# Fitting a helical minibinder to ribosome-binding factor A

The surface covered by this binder ran from a short helical region of the target, across a patch of β-sheet, and along a long helix where hydrophobic side chains lay beside acidic ones. The target was ribosome-binding factor A from Verrucomicrobiota, and the binder was an 82-residue protein with two helices. None of the binders described here was made or assayed, so all structures and effects on binding are predictions.

Target sequence: MGERKIRVGELIKRELSMALHGRWRSESVAITLTEVDISPDLKKARVYYSVIGGREMVAKAGKFLMSVRNELRKIIGKNVVIKYTPELHFVYDPSVERGMKILEVLDELEQQEREEYEQTQQDCDGSQHSQDVDEA

Starting binder sequence: MIKKILRELKALKKEIKNLLAQMEADIKKFLSPSPKDDEEKDKIQKEILSAMYRFNDALSRAIRAYDYLQEAAEIKKKEENQ

Folding the sequences together gives this model.
């Protein structure tokens, strides 16, 4: 039963992606579906998505997906051979935000290292002639 | 180990930033009002979707590498406190 649920989730993800990028090309151009999680009773599907762009693009994507939710469900019912077509619930993928936050941390660390290196070059004089310049 | 993980994270950061810049430019081009035939639109969209896949993969790898770095730092602190 778990393997069938995973297989159905992958089929739905593929069909939703094809429908979004085929029928709503401009509205979906920045949207990617990352995972589809089917409820145990097969009546609901959580559809995770990521968005390229800032807060405005994320908000626009959410509104768009809500506006076409019922049409997408109809397409799934036509194109996927399943006994019951699940209701679609779109969920923004939080792991994208975590990944982007990590990049901000790395940028801050690199900036701190650059500032410390520049200050050391300005302040480093005559105390030792053999210095080890360590780069992290 | 820590230096190797940091080097990997810096490479992933560069890749992610390059893919993001590429996708933002291509999305702007795709949405522009200039005339395009269907073949050109298909090509641009295919490039965006390919870059999105690579972007999400690189993000996942960066998250994993960062988690390993934090775990390595935690272990080192415990050993120094023993």
């Amino acid at each position: 039963m778990g393997e069938r649920k995973i297989r159905v989730g992958e089929l739905i993800k593929r069909e939703l992606s094809m429908a979004l990028h085929g029928r709503w090309r401009s509205e979906s151009v920045a949207i990617t579906l990352t995972e589809v999680d089917i409820s145990p009773d097969l009546k609901k599907a959580r559809v995770y998505y990521s968005v390229i762009g800032g807060r405005e693009m994320v908000a626009k994507a959410g509104k768009f997906l809500m506006s076409v939710r019922n049409e997408l469900r109809k397409i799934i019912g036509k194109n996927v051979v399943i006994k019951y077509t699940p209701e679609l619930h779109f969920v923004y993928d939080p792991s994208v935000e975590r990944g982007m936050k990590i990049l901000e941390v790395l940028d801050e660390l690199e900036q701190q290292e650059r500032e410390e290196y520049e200050q050391t070059q300005q302040d480093c004089d005559g105390s030792q002639h053999s210095q080890d310049v360590d780069e992290a | 180990m820590i230096k190797k993980i940091l080097r990997e994270l810096k490479a992933l950061k560069k890749e992610i930033k390059n893919l993001l810049a590429q996708m933002e430019a291509d999305i702007k081009k795709f949405l522009s009002p200039s005339p395009k035939d269907d073949e050109e639109k298909d090509k641009i969209q295919k490039e965006i979707l390919s870059a999105m896949y690579r972007f999400n993969d690189a993000l996942s790898r960066a998250i994993r590498a960062y988690d390993y770095l934090q775990e390595a730092a935690e272990i080192k602190k415990k050993e120094e406190n023993q």

At the start, binder helix 1 stretched from target Leu103, Leu106, Asp107 and Glu110 on the long helix, past target Ile52, to target Arg25 and Val29. Binder helix 2 ran back from target His21 to target Val96, Gly99 and Ile102. Each step was compared with the parent sequence, meaning the best design up to that point.

## The long helix and the neighbouring sheet

Step 1 put arginine in place of Lys17 and alanine in place of Lys28, both on binder helix 1. By the model, this design was more likely to bind. Arg17 kept the salt bridge to target Asp107 and also lay against target Leu103, while position 28 had no lasting contact in either form. Arginine's broader side chain may suit a site where an acid borders a leucine, although the two changes were not separated. Both were carried forward.

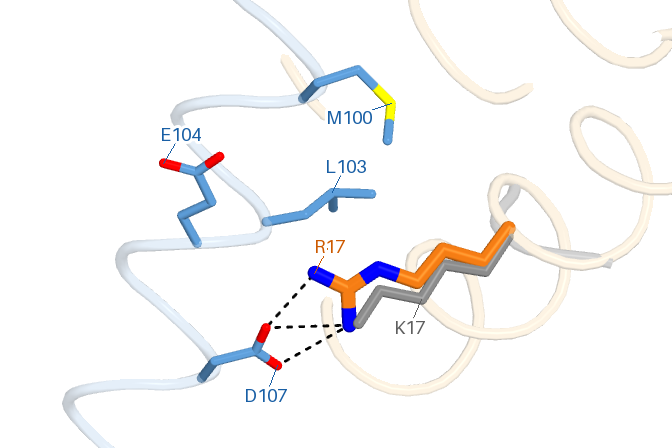
Arginine in place of Lys17, with the old side chain in gray, the new one in orange and target residues, including Leu103 and Asp107, in blue. These views use one predicted model apiece and draw its polar contacts as dashes; some don't hold up in repeat predictions, and the text doesn't count them.

Step 2 combined glutamine in place of Met23, histidine in place of Phe30 and glutamine in place of Leu59. The model rated it far less likely to bind, and no reliable placement on the target emerged. In the parent, Met23 had covered target Ile52, Phe30 target Arg25 and Val29, and Leu59 target Val96 and Gly99. Making all three more polar probably removed too much hydrophobic packing.

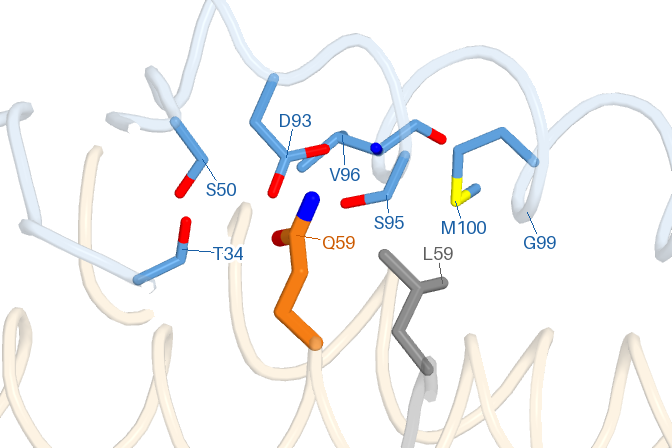
Glutamine in place of Leu59, overlaid on the earlier design's pose near target Val96 and Gly99.

Step 3 introduced leucine in place of Lys10, isoleucine in place of Leu59 and glutamine in place of Tyr66. The predicted likelihood of binding stayed about the same, and the parent was retained. Position 10 still met target Glu110, position 59 target Val96 and Gly99, and position 66 target Ile102. Keeping those partners may explain the tolerance.

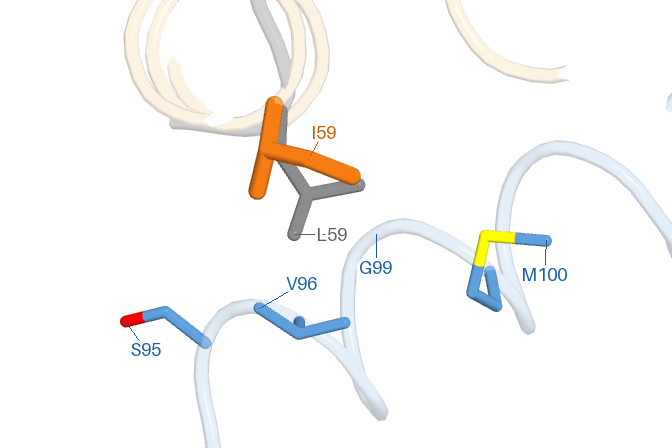
Isoleucine in place of Leu59, beside target Val96 and Gly99.

With histidine in place of Asn56 and glutamine in place of Asp67, step 4 was about as likely to bind as its parent, by the model. Asn56 had only grazed the sheet, whereas His56 rested on target Thr34 and hydrogen-bonded to target Ser50. Neutral Gln67 gave up the salt bridge to target Arg98. The gain and loss may have cancelled, or both may have been small. Neither substitution was kept.

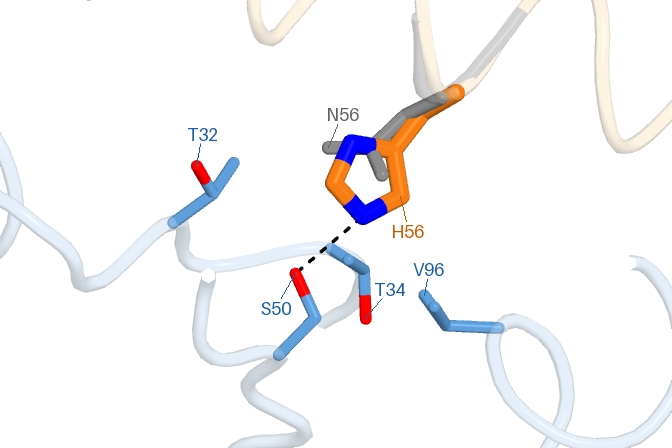
Histidine in place of Asn56, near target Thr34 and Ser50.

## Packing along both binder helices

Step 5 placed tyrosine in place of both Gln45 and Ile48, early in binder helix 2. Binding became less likely in the model. Gln45 had hydrogen-bonded to target Arg25 and the backbone of target His21, but Tyr45 offered only packing against target His21 and Val29. Tyr48 made glancing contacts, and binder Met52 lost target Ala30 and Ile31. The rings apparently did not repay the lost interactions.

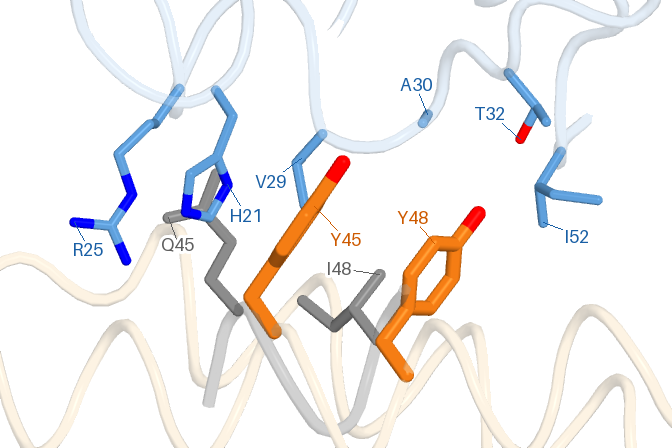
Tyrosines in place of Gln45 and Ile48, with target His21, Arg25 and Val29.

Step 6 brought tryptophan in place of Leu9 and isoleucine in place of both Leu59 and Tyr66. This variant was far less likely to bind, according to the model. Trp9 reached target Leu109 as well as Leu106, but the binder shifted, drawing its Met52 away from target Ala30 and Ile31 and its Phe55 away from target Ile52. Since Ile59 had been tolerated in step 3, the bulky Trp9, the β-branched Ile66 or the combination seemed the likelier cause.

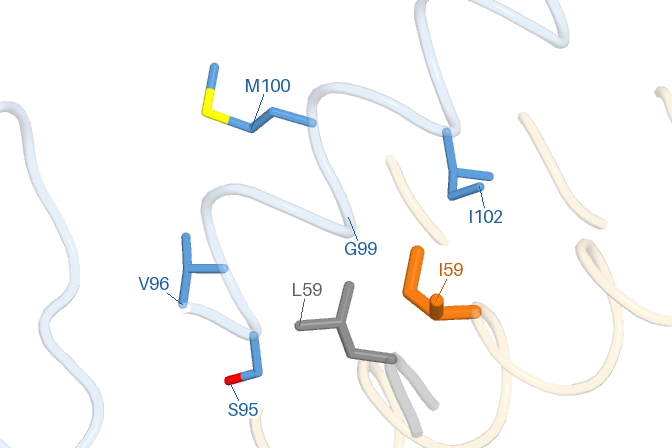
Isoleucine in place of Leu59, with target Val96, Gly99 and Ile102.

In step 7, valine in place of Ile16 and phenylalanine in place of Leu20 made the design less likely to bind, by the model. Position 16 still touched target Leu103, and position 20 still touched target Ile52 and Met100. Binder Arg17 even gained a hydrogen bond to the backbone of target Leu103. The contacts did not explain the decline.

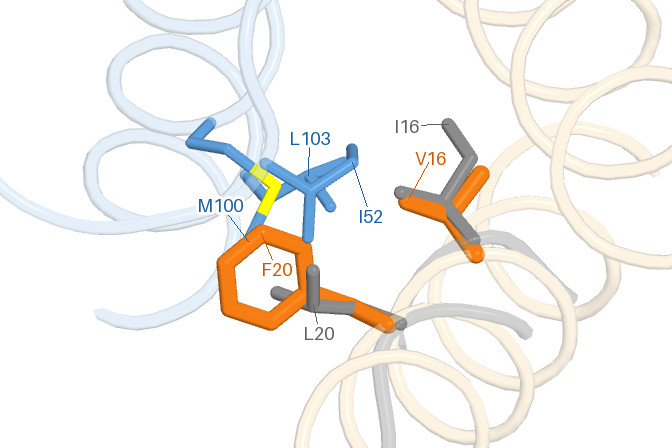
Phenylalanine in place of Leu20 and valine in place of Ile16, near target Ile52, Met100 and Leu103.

Step 8 used phenylalanine in place of Leu9, isoleucine in place of Leu31 and threonine in place of Ile48. The model found binding far less likely. Phe9 stayed on target Leu106, but binder Lys13 lost that residue and binder Lys10 lost target Glu110. Ile31 left target Ser26, which binder Phe30 picked up, and position 48 remained marginal. A ring at position 9 may have disturbed its neighbours, though these modest changes only partly explained so large a drop.

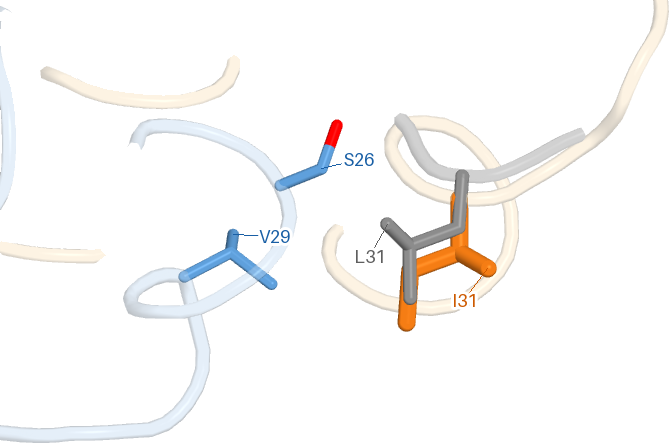
Isoleucine in place of Leu31, beside target Ser26 and Val29.

## The acidic patch and the centre of the interface

Step 9 put tyrosine in place of Lys13 and tryptophan in place of Phe55, giving a design predicted to be less likely to bind. Lys13 had formed salt bridges with target Asp107 and Glu110. Tyr13 kept the packing on target Leu103 and Leu106 and hydrogen-bonded to Asp107, but could not supply a charge. Trp55 added target Met100, while binder Lys10 and Arg17 lost packing contacts. The missing positive charge was a plausible cause.

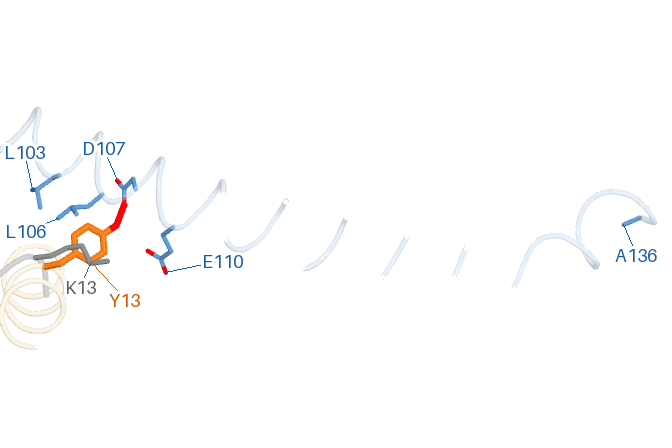
Tyrosine in place of Lys13, with target Leu103, Leu106, Asp107 and Glu110.

Step 10 combined arginine in place of Lys10, alanine in place of Met23 and glycine in place of Met52. The model judged the result more likely to bind. Lys10 had merely rested against target Glu110, whereas Arg10 formed salt bridges with target Glu110 and Glu113. Ala23 still reached target Ile52.

Gly52 surrendered methionine's packing on target Ala30, Ile31, Thr32 and Ile52, yet binder Ile48 settled onto target Val29, Phe55 onto target Met100 and Gln45 onto target Arg25. Better charge pairing, a closer fit around smaller side chains, or both could have been responsible. All three substitutions entered the parent sequence.

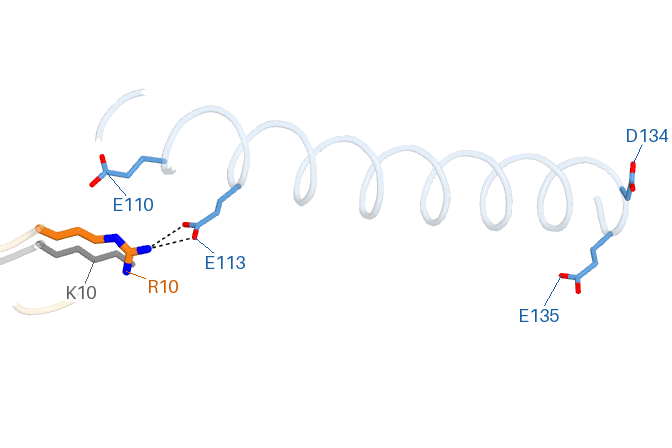
Arginine in place of Lys10, near target Glu110 and Glu113.

Glycine in place of Asp26 and tryptophan in place of Phe55, in step 11, left the modelled likelihood of binding about unchanged. Position 26 made no stable contact either way. Trp55 held target Ile52 and Val96 but not Met100, so the larger ring offered no evident advantage. Its tolerance here pointed toward Tyr13 as the trouble in step 9, although the parents differed. The parent was retained.

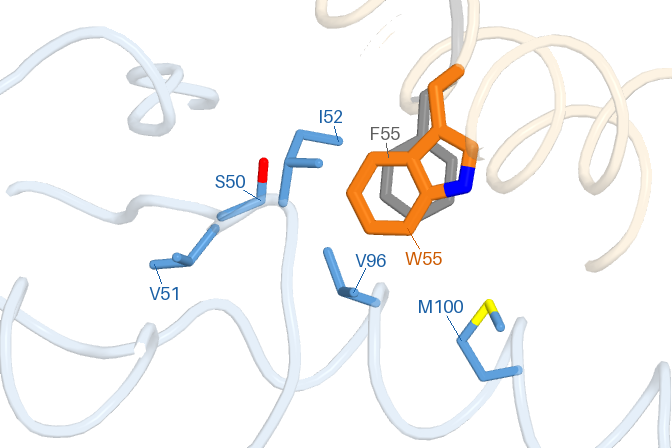
Tryptophan in place of Phe55, with target Ile52, Val96 and Met100.

Step 12 introduced glutamate in place of Tyr53 and lysine in place of Ser60. By the model it was about equally likely to bind, and it was not adopted. Glu53 largely lost tyrosine's contact with target Thr32, and Lys60 only brushed target Thr34. This suggested that the ring at position 53 contributed little.

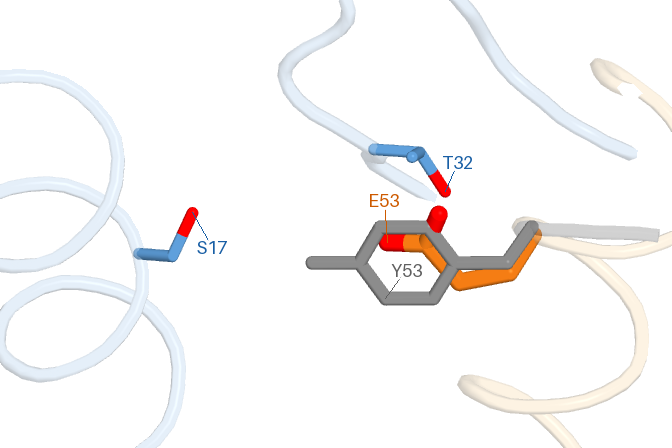
Glutamate in place of Tyr53, near target Ser17 and Thr32.

Step 13 put aspartate in place of Phe30 and tryptophan in place of both Gly52 and Asp67. The variant was predicted to be far less likely to bind, and the model could not position it with confidence. Judging from the parent, Asp30 removed aromatic cover from target Arg25 and Val29, Trp67 removed the charge paired with target Arg98, and Trp52 may have crowded target Thr32 and Ile52. Any of these could have contributed.

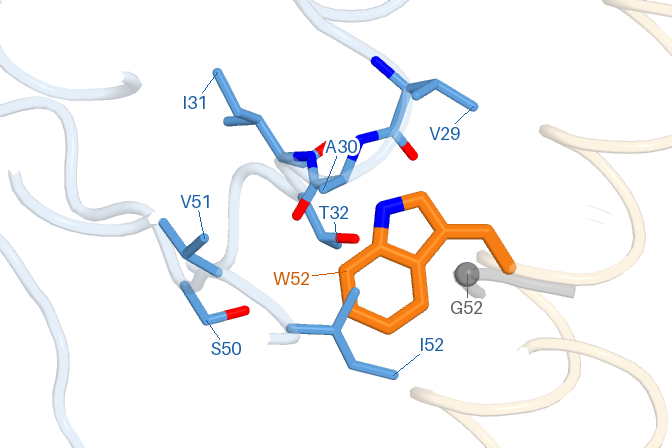
Tryptophan in place of binder Gly52, with target Ala30, Ile31, Thr32 and Ile52.

## The rim of the site and the polar face of the sheet

Step 14 used isoleucine in place of Leu31, leucine in place of Ala51 and phenylalanine in place of Ile63. Binding was less likely, by the model. Ile63 had fitted against target Ser95, Gly99 and Ile102. Phe63 lay on target Arg98 and Ile102 instead, and binder Asp67 lost its salt bridge to that arginine. The ring may have fitted poorly over the shallow glycine site. Ile31 also lost target Ser26, and Leu51 found no stable partner.

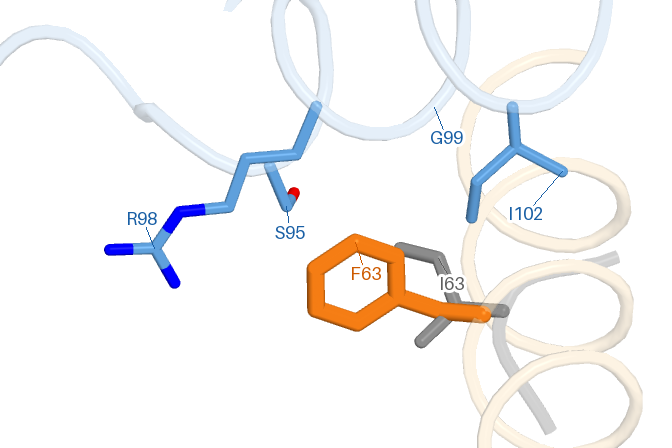
Phenylalanine in place of Ile63, with target Ser95, Arg98, Gly99 and Ile102.

With proline in place of Lys3 and leucine in place of Ile5, step 15 was modelled as about as likely to bind as before. Neither position engaged the target before or after. Proline usually disrupts helices, but probably cost little so near the binder's amino terminus. The parent stayed as it was.

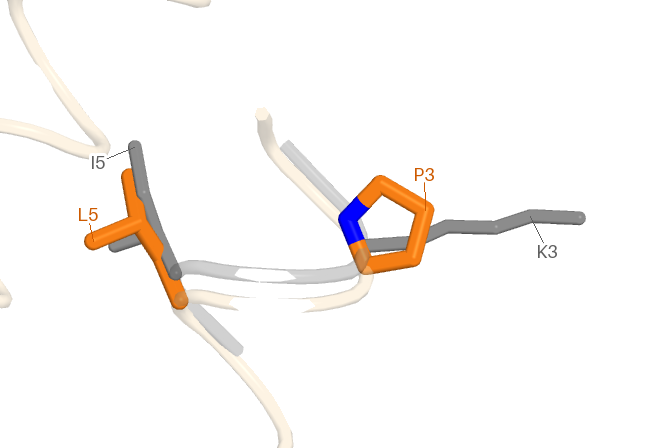
Proline in place of Lys3 and leucine in place of Ile5, with no target residue close enough to draw.

Step 16 paired asparagine in place of Leu31 with serine in place of Asn56. The model saw little change in the likelihood of binding, and neither was kept. Asn31 exchanged packing on target Ser26 for a hydrogen bond to it. In this parent, Asn56 touched target Thr34 and hydrogen-bonded to target Ser50, both of which the shorter serine scarcely reached. New packing elsewhere, including binder Leu59 on target Met100, may have compensated.

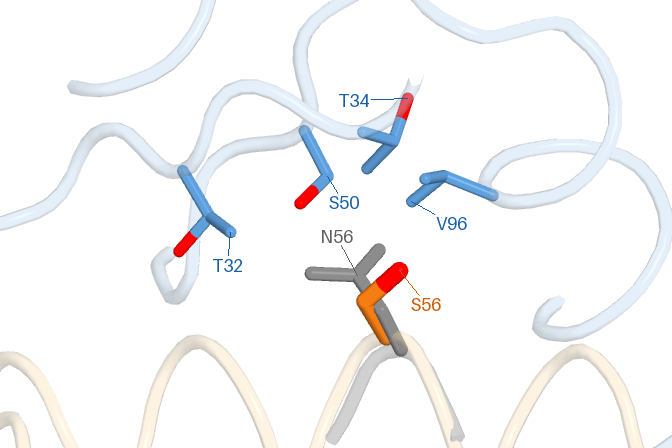
Serine in place of Asn56, near target Thr34 and Ser50.

Step 17 brought lysine in place of both Arg10 and Ala23, with histidine in place of Asn56. It was less likely to bind in the model. Lys10 kept the salt bridge to target Glu113 but lost the one to target Glu110. Lys23 added a hydrogen bond to target Thr32, while His56 lacked the one to target Ser50. Because His56 had been tolerated in step 4, the changes at positions 10 and 23 seemed the likelier cause, though histidine had kept that bond there.

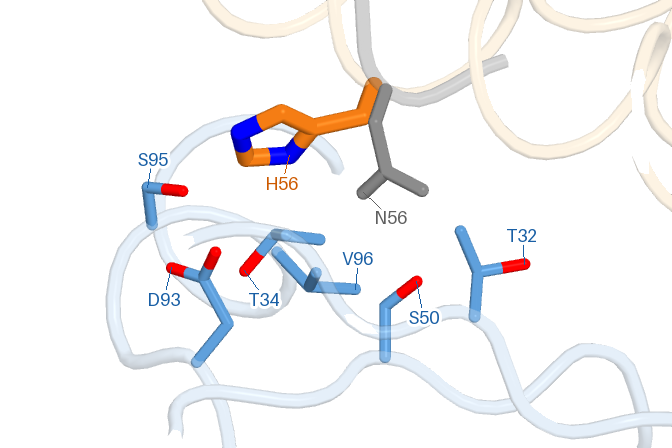
Histidine in place of Asn56, with target Thr32, Thr34 and Ser50.

In step 18, serine in place of Asn56 and lysine in place of Ser60 left binding about as likely as before, by the model. Ser56 again lost the hydrogen bond to target Ser50, and Lys60 formed a salt bridge with target Asp93. Salt bridges at a rim compete with water, which may explain why this one brought no net benefit. The pair was not carried forward.

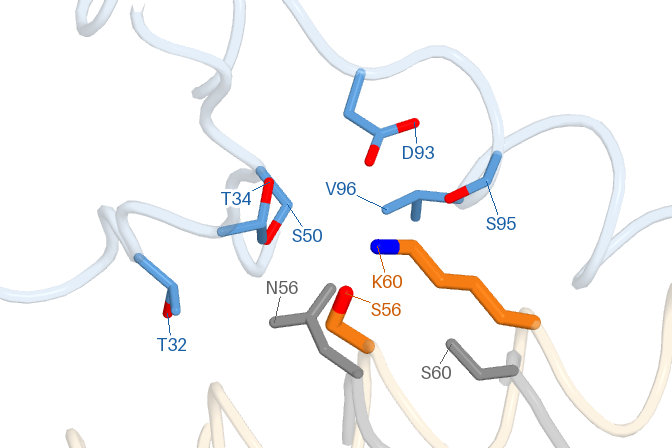
Serine in place of Asn56 and lysine in place of Ser60, near target Thr34, Ser50 and Asp93.

Step 19 combined glutamine in place of Arg10, proline in place of Ala51 and aspartate in place of Asn56. The model rated this design far less likely to bind. Gln10 traded the salt bridges to target Glu110 and Glu113 for a hydrogen bond to the backbone of target Leu106. Asp56 still bonded to target Ser50. Pro51 may have distorted the middle of helix 2, since binder Phe55, one turn away, lost target Ile52 and Val96.

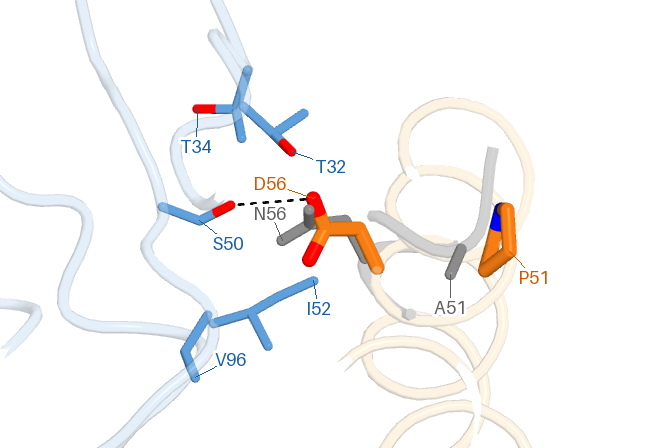
Aspartate in place of Asn56 and proline in place of Ala51, with target Ser50, Ile52 and Val96.

## The whole interface

The best design overall came from step 10. It differed from the start by Arg10, Arg17, Ala23, Ala28 and Gly52, and it was more likely to bind by the model, with a confidently predicted interface.

Final binder sequence: MIKKILRELRALKKEIRNLLAQAEADIAKFLSPSPKDDEEKDKIQKEILSAGYRFNDALSRAIRAYDYLQEAAEIKKKEENQ

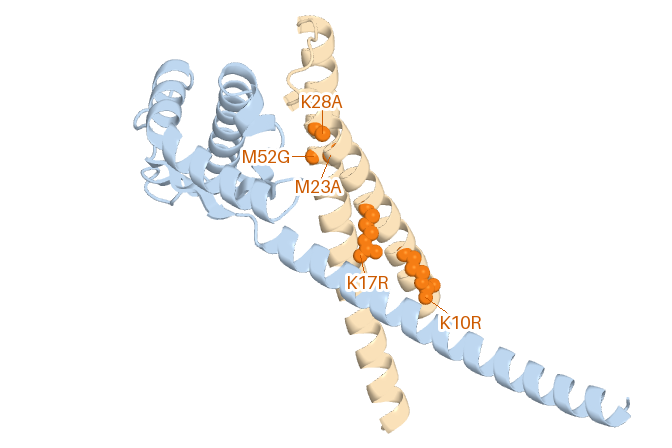
The final complex, with the target in pale blue, the binder in pale orange and the side chains that differ from the start as orange spheres.

The predictions favored long, positively charged side chains at binder positions 10, 13 and 17, facing target Asp107, Glu110 and Glu113. Beside them, the best design kept aliphatic Leu9, Ile16, Leu59 and Ile63 along the target's long helix, with Leu20 and aromatic Phe55 against target Ile52. At the other end, binder Ile27 and Phe30 covered target Val29, while Asp42 and Gln45 gave target Arg25 polar partners. Small residues at binder positions 23 and 52 were favored in combination with Arg10. Binder positions 53, 56 and 60 accepted some variation.

Because substitutions came in groups, the warnings remained inferences. The predictions disfavored designs that put aromatic rings at binder positions 9, 20, 45 or 63, removed the charge at 13, made position 30 polar, filled position 52 with tryptophan or placed proline within helix 2. On the whole, they favored intact helices with closely fitting hydrophobic side chains and positive charge facing the target's acidic patch.